Scientist: Our target is the UPF0248 protein H5T49_04415 from Candidatus Hadarchaeia. The site spans strands, helices and loops, mixing charged and hydrophobic side chains.

The target sequence: MGAREVLNKIKWGGREKLDDVKITIVHRGAPGNRREISGKDIIELGPGFLKVMMPEGETYIPYHRITRIEVCGNLRYEKKSRTPTHRS

The starting antibody Fv: VH: EVQLVQSGAEVKKPGASVKVSCKASGYTDNYYTMHWVRQAPGQGLEWIGYILLKNLRTTYARKFQGRVTMTADTSTSTVYMELSSLRSEDTAVYYCARADKFGYDYFDYWGQGTLVTVSS VL: DVQVTQSPSSLSASVGDRVTITCRSSQSVTYNGKTAMLSWYLHKPGKAPQLLIYEGSKRASGVPDRFSGSGSGTDFTLTISSLQPEDFATYYCQQSFYSPYTFGQGTKVEIK

In silico complex, binder last:
Amino acid sequence: MGAREVLNKIKWGGREKLDDVKITIVHRGAPGNRREISGKDIIELGPGFLKVMMPEGETYIPYHRITRIEVCGNLRYEKKSRTPTHRS
Amino acid sequence: EVQLVQSGAEVKKPGASVKVSCKASGYTDNYYTMHWVRQAPGQGLEWIGYILLKNLRTTYARKFQGRVTMTADTSTSTVYMELSSLRSEDTAVYYCARADKFGYDYFDYWGQGTLVTVSS
Amino acid sequence: DVQVTQSPSSLSASVGDRVTITCRSSQSVTYNGKTAMLSWYLHKPGKAPQLLIYEGSKRASGVPDRFSGSGSGTDFTLTISSLQPEDFATYYCQQSFYSPYTFGQGTKVEIK
């Protein structure tokens, strides 16, 4: 299940709210090349992108750059590292 | 279904301000943007800006920066657009609009429109 | 700002006619070469605008099959395959890729 599907389940599931979501992305130029995004800053769950309001303005983030989604400290999505688990 | 109901028509003098309200009813949540669009007589549609309901941050077209302020009262599901320093060119029907689905910038729902007339 | 230009500005047509309206943006409004951030609206006097097409080619819920959208990048087309009496209106395209989210100037479709 991809990051978009997880975010949509949170939005439509009725139990949790997107404004309680913390999203971690790969972001060039940030310390450690990671950045956190609050669900409160989401403008759009697009077909191939998450559109967010960043301090520098409207930003398009491809879903494959999302590495982690948490709701109130509970992990809901984590991108698998490149390991041979499935191939081994 | 979402319904958007706007405040009634207004007549203003040049230099005044106007504040138009847009109340959402039916199924609503705070995971959307509310946009404002206007149409002056004999003219096309013109996008003004939006407010993001979850954090109340706004984005305005450059033409309106400095004259427009968008706010929201989430307890009443109402958003407001205030336009100041009115001129005759601001005479228009003003619409609020939003997407049906979370966060899309394609407007499935529109208010009925509010006529603002600016006359000396 | 992205300029969006519609053509024609107006046209006269009869019920049953095929109608084609074009929309050109001053720069590409397609995300990653795949997702066109362009929509089409119908607007009648005294009514709110109505969404017809989103993402360049997808029909909004409840929109009849006679409406179709195509195009990518900077060039987009709305086609009405067989014009009906309720289709006499003004049509607008809008790009939503770059703020401000500019509309085209509109195309008025009038009865002949």

Colleague: The structures are predicted, and every binding outcome is computed from them, not measured. Numbering runs sequentially along each chain. HC and LC mark the antibody's heavy and light chains; other numbered residues are the target's. Each variant builds on the best so far, the working design.

Scientist: LC Tyr101 hydrogen-bonds to Lys51 and Glu58. Should LC Tyr101 to Gly be considered a gain-of-binding variant?

Colleague: No, it is predicted to lose binding badly. No reliable pose emerges, probably because glycine cannot supply those bonds.

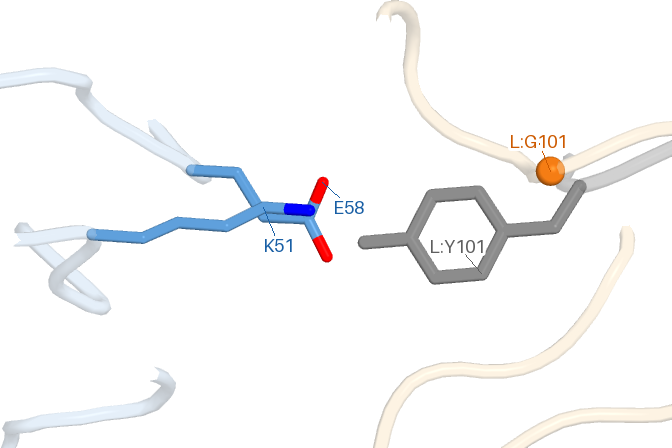
LC Tyr101 to Gly overlaid on the earlier pose, with the old residue gray, the new orange, and target Lys51 and Glu58 blue. Dashes in these pictures mark polar contacts in a single prediction; the discussion ignores those that don't recur across predictions.

Scientist: LC Tyr98 makes no consistent contact. Is the interaction likely to be reinforced by LC Tyr98 to Gln?

Colleague: Yes, reinforced in the prediction, so it enters the working design. Glutamine only grazes Glu58, but the LC Ser99 backbone gains a hydrogen bond there, perhaps outweighing two lost elsewhere.

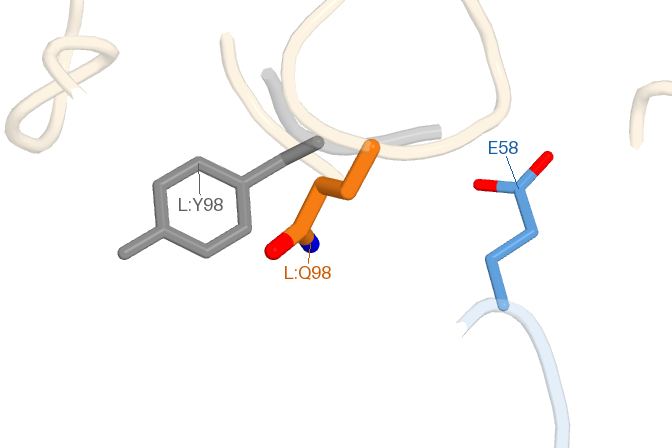
LC Tyr98 to Gln, with target Glu58.

Scientist: HC Asn55 hydrogen-bonds to Asp41, and HC Asp105 lies against Glu44. HC Asn55 to Asp with HC Asp105 to Asn: good idea or bad?

Colleague: Bad idea; predicted binding drops sharply, with no dependable pose. An acid beside Asp41 may be repelled, but neither mutation is isolated.

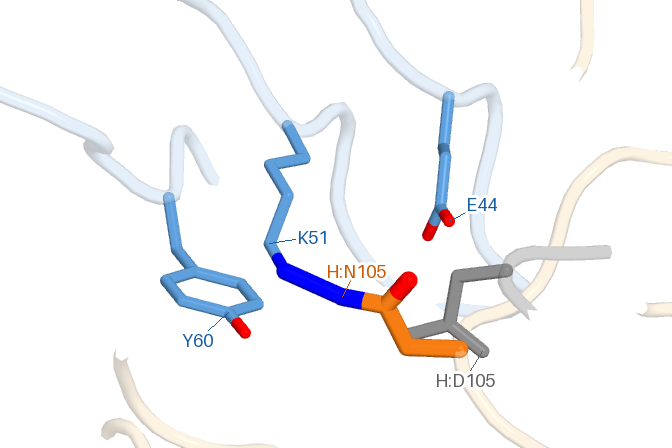
HC Asp105 to Asn, with target Glu44, Lys51 and Tyr60.

Scientist: HC Asp105 still faces the like-charged Glu44. Claim: HC Asp105 to Leu binds better than the working design. Agree or disagree?

Colleague: Agree, it is predicted to bind better, and it carries forward. Leucine rests against Ile43, Glu44 and Lys51, plausibly replacing charge repulsion with nonpolar packing.

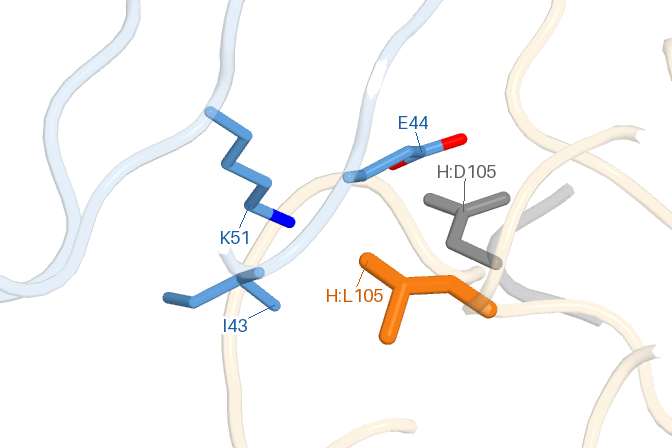
HC Asp105 to Leu, with target Ile43, Glu44 and Lys51.

Scientist: HC Asn30 brushes Trp12. Does HC Asn30 to Asp count as a gain of binding?

Colleague: No, the predicted effect is neutral, so asparagine stays. The faint contact disappears and presumably contributes little.

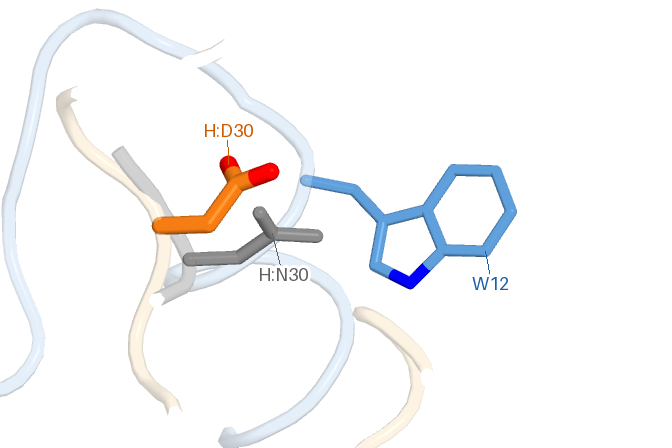
HC Asn30 to Asp, with target Trp12.

Scientist: HC Lys101 touches Trp12 and hydrogen-bonds through its backbone to Lys11; HC Tyr104 covers Ile43 and Glu44. Are HC Lys101 to Ile and HC Tyr104 to Pro together likely to reinforce the interaction?

Colleague: Yes, reinforcement is predicted, and both join the working design. Isoleucine meets Ile43 and forms a backbone-to-backbone hydrogen bond with Leu45, while proline skims Glu44. HC Phe102 also gains contact with Lys11. The loop may sit better against the strand, though the credit belongs to the pair.

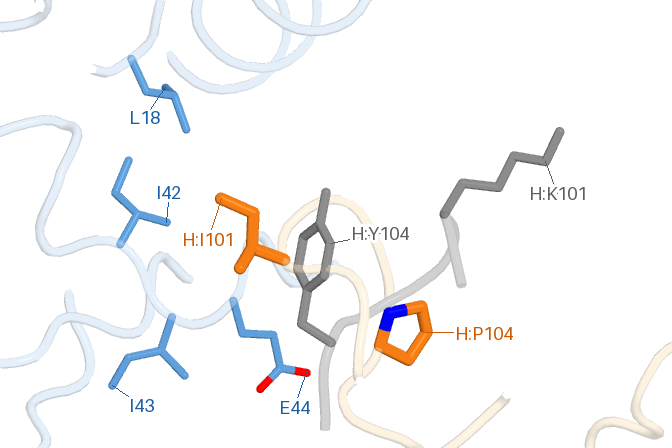
HC Lys101 to Ile and HC Tyr104 to Pro, the old binder overlaid on the new pose, with target Leu18, Ile42, Ile43 and Glu44.

Scientist: LC Ser99 has that backbone bond to Glu58. LC Ser99 to His: good or bad for binding?

Colleague: Bad; modelled binding falls steeply. Histidine leans on Glu58 without the bond, the pose shifts, and LC Phe97 loses its backbone bond to Lys51. The ring may be too bulky here.

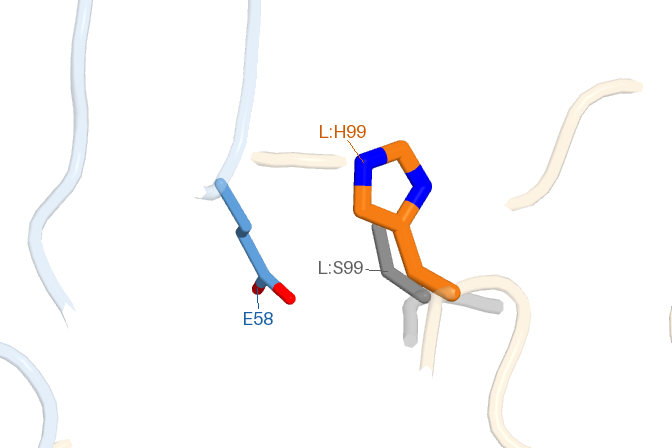
LC Ser99 to His, with target Glu58.

Scientist: HC Leu105 contacts Glu44, with a hydrogen bond from its backbone. Claim: HC Leu105 to Arg makes a better binder. Agree or disagree?

Colleague: Disagree; it is predicted to bind far worse. The pose changes, with arginine touching Glu56 and hydrogen-bonding to Thr59 and the Glu58 backbone. Despite opposing Glu44 in charge, it may not fit leucine's space.

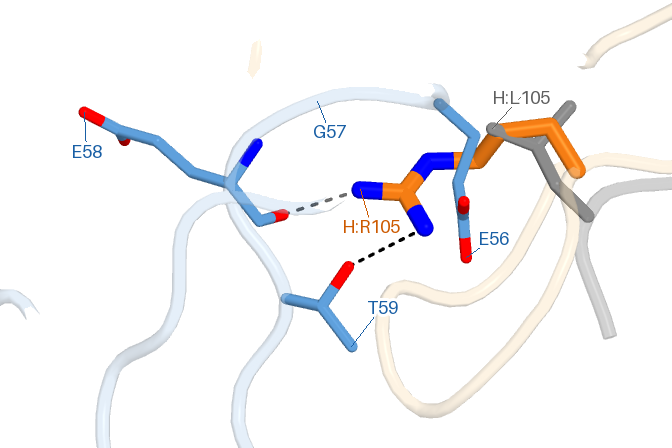
HC Leu105 to Arg, the old binder overlaid on the new pose, with target Glu56, Gly57, Glu58 and Thr59.

Scientist: HC Leu52 contacts Asp41 and Met53; HC Phe102 nestles among Lys11, Leu18 and Leu45. Is HC Leu52 to Trp with HC Phe102 to Gln a gain-of-binding variant?

Colleague: No, a large loss is predicted. Tryptophan turns to Lys40, bonding to its backbone, and glutamine keeps only Lys11. Lost hydrophobic packing at either position could be responsible.

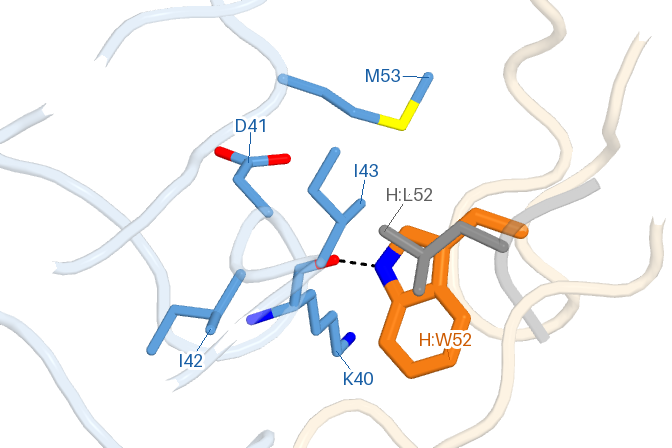
HC Leu52 to Trp, with target Lys40, Asp41, Ile42, Ile43 and Met53.

Scientist: HC Asn55 touches Lys40 and hydrogen-bonds to Asp41. Would HC Asn55 to Ser reinforce the interaction?

Colleague: No, the prediction leaves it about as is, and asparagine stays. Serine keeps both contacts, suggesting another small, neutral polar residue suffices.

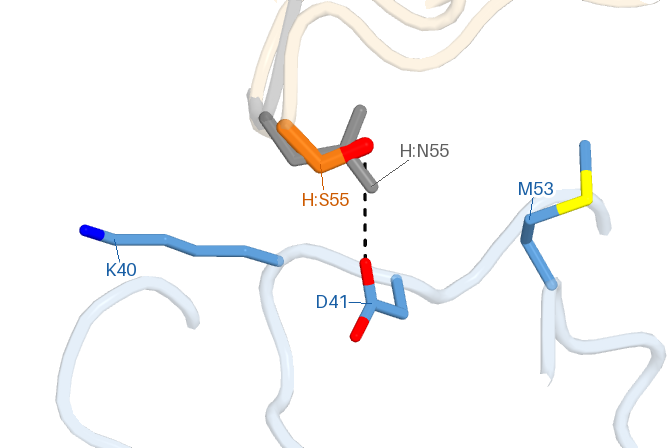
HC Asn55 to Ser, with target Lys40, Asp41 and Met53.

Scientist: HC Lys54 salt-bridges Asp19 and touches Lys40; LC Met37 rests on Phe49. HC Lys54 to Arg plus LC Met37 to His: good idea or bad?

Colleague: Neither, really. Predicted binding holds steady, and the pair is not kept. Those contacts persist, and histidine adds hydrogen bonds to Glu44 and Tyr60, which may merely repay the cost of shedding water.

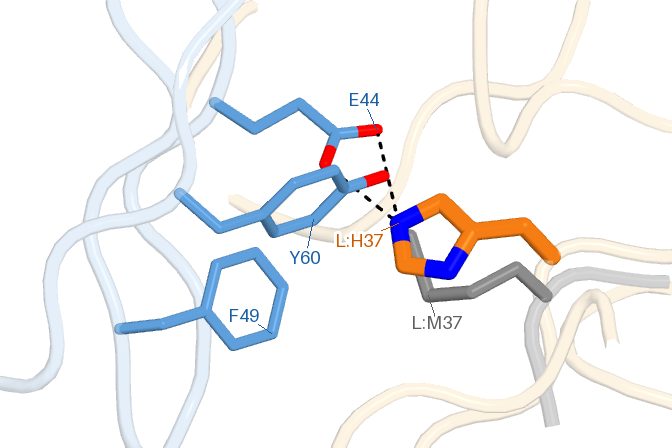
LC Met37 to His, with target Glu44, Phe49 and Tyr60.

Scientist: HC Phe102 contacts Lys11, Leu18 and Leu45; LC Tyr31 lies against Phe49 and Tyr60. Claim: HC Phe102 to Trp with LC Tyr31 to Phe binds better. Agree or disagree?

Colleague: Disagree; computed binding is far worse, with no trustworthy pose. Tryptophan may overcrowd its site, but the two effects cannot be separated.

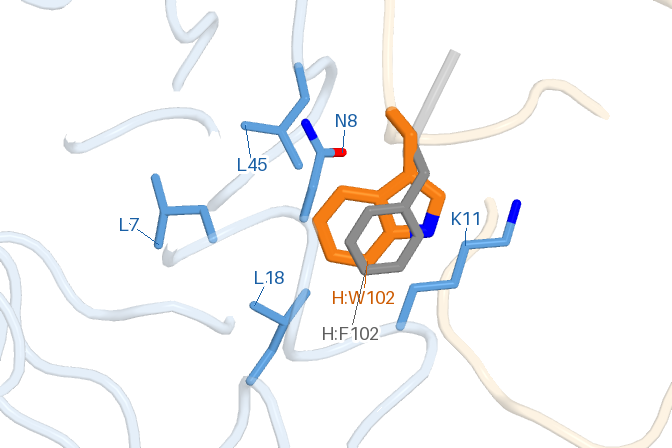
HC Phe102 to Trp overlaid on the earlier pose, with target Leu7, Asn8, Lys11, Leu18 and Leu45.

Scientist: Should LC Tyr31 to Arg, at that contact with Phe49 and Tyr60, be considered a gain of binding?

Colleague: No, it is expected to lose binding heavily. The pose is uncertain; a charge probably suits this aromatic patch poorly.

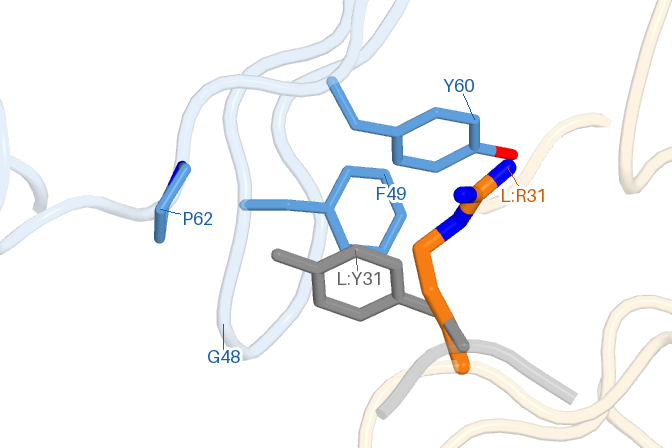
LC Tyr31 to Arg overlaid on the earlier pose, with target Gly48, Phe49, Tyr60 and Pro62.

Scientist: HC Pro104 just reaches Glu44. Is HC Pro104 to Ser likely to reinforce the interaction?

Colleague: No, it is modelled as about unchanged, so proline stays. Serine grazes Glu44, Leu45 and Pro47, suggesting the proline ring is dispensable.

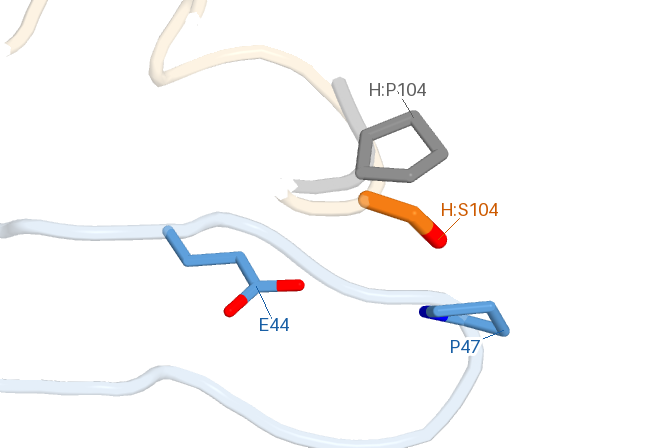
HC Pro104 to Ser, with target Glu44 and Pro47.

Scientist: HC Thr58 lightly contacts Met53. HC Thr58 to Gln: good idea or bad?

Colleague: Neither; predicted binding holds steady, and threonine stays. Glutamine's contact is equally faint, so this position seems peripheral.

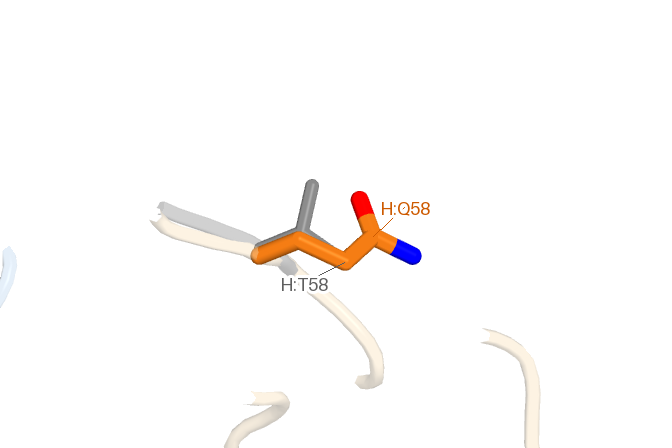
HC Thr58 to Gln, with no target residue near enough to draw.

Scientist: HC Arg57 lies against Met53. Claim: HC Arg57 to Lys beats the working design. Agree or disagree?

Colleague: Disagree; it is predicted to bind much worse. Lysine salt-bridges Asp41 instead, and LC Ser99 loses its bond to Glu58. Neighbors gain hydrogen bonds, but these apparently cannot compensate.

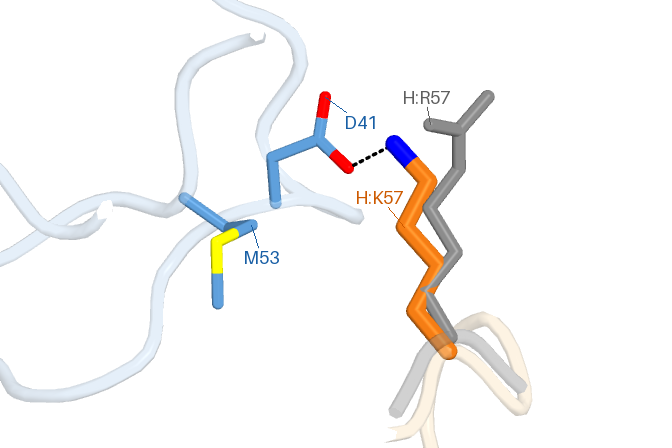
HC Arg57 to Lys, with target Asp41 and Met53.

Scientist: At the same Met53 contact, is HC Arg57 to Ser a gain-of-binding variant?

Colleague: No, the predicted loss is large, and no convincing pose appears. Both replacements suggest that arginine's reach and flat guanidinium group matter against Met53.

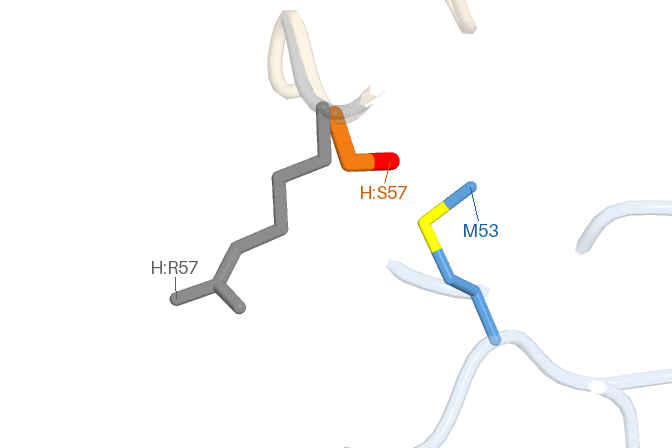
HC Arg57 to Ser overlaid on the earlier pose, with target Met53.

Scientist: LC Tyr31 still contacts Phe49 and Tyr60. Would LC Tyr31 to Val reinforce the interaction?

Colleague: No, predicted binding is about the same, so tyrosine stays. Valine touches both rings, implying that nonpolar contact is enough.

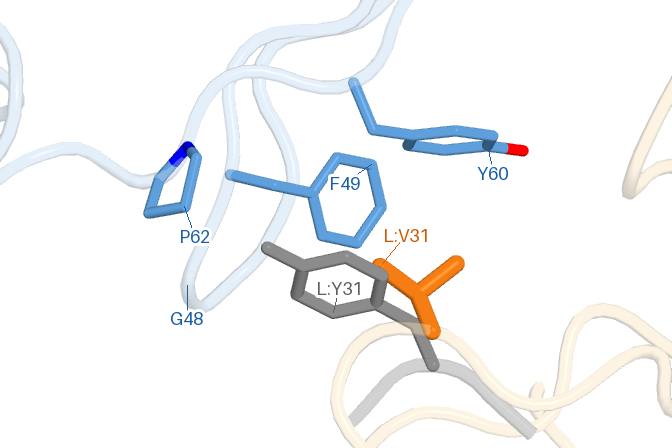
LC Tyr31 to Val, with target Gly48, Phe49, Tyr60 and Pro62.

Scientist: Which design ranks best overall?

Colleague: The one carrying LC Tyr98 to Gln, HC Asp105 to Leu, HC Lys101 to Ile and HC Tyr104 to Pro. It is predicted to bind far better than the start, with a confidently modelled interface.

Its sequence: VH: EVQLVQSGAEVKKPGASVKVSCKASGYTDNYYTMHWVRQAPGQGLEWIGYILLKNLRTTYARKFQGRVTMTADTSTSTVYMELSSLRSEDTAVYYCARADIFGPLYFDYWGQGTLVTVSS VL: DVQVTQSPSSLSASVGDRVTITCRSSQSVTYNGKTAMLSWYLHKPGKAPQLLIYEGSKRASGVPDRFSGSGSGTDFTLTISSLQPEDFATYYCQQSFQSPYTFGQGTKVEIK

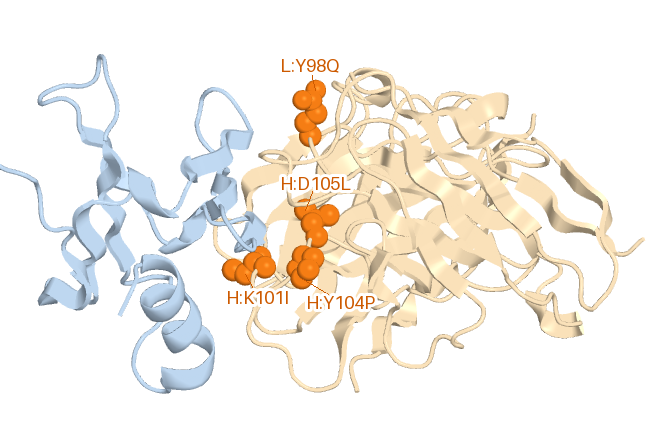
The whole complex, target pale blue and binder pale orange, with side chains that differ from the start as orange spheres.

Scientist: So what does this target want from a binder?

Colleague: The predictions favor hydrophobic side chains in the third heavy-chain loop: HC Ile101 on Ile43, HC Phe102 among Lys11, Leu18 and Leu45, and HC Leu105 beside Glu44. Around them, they favor HC Arg57 on Met53 and an uncharged packing residue, tyrosine or valine, at LC position 31 against Phe49 and Tyr60.

Polar contacts complete the modelled interface. LC Tyr101 and the nearby backbone hydrogen-bond to Lys51 and Glu58, HC Lys54 pairs with Asp19, HC Asp100 pairs with Lys11, and asparagine or serine at HC position 55 suits Asp41.

The predictions argue against stripping LC Tyr101, putting histidine at LC position 99, shortening HC Arg57, or placing charge at HC position 105 or LC position 31. Less certainly, because the evidence comes from paired mutations, they also disfavor an acid at HC position 55 and replacing HC Phe102.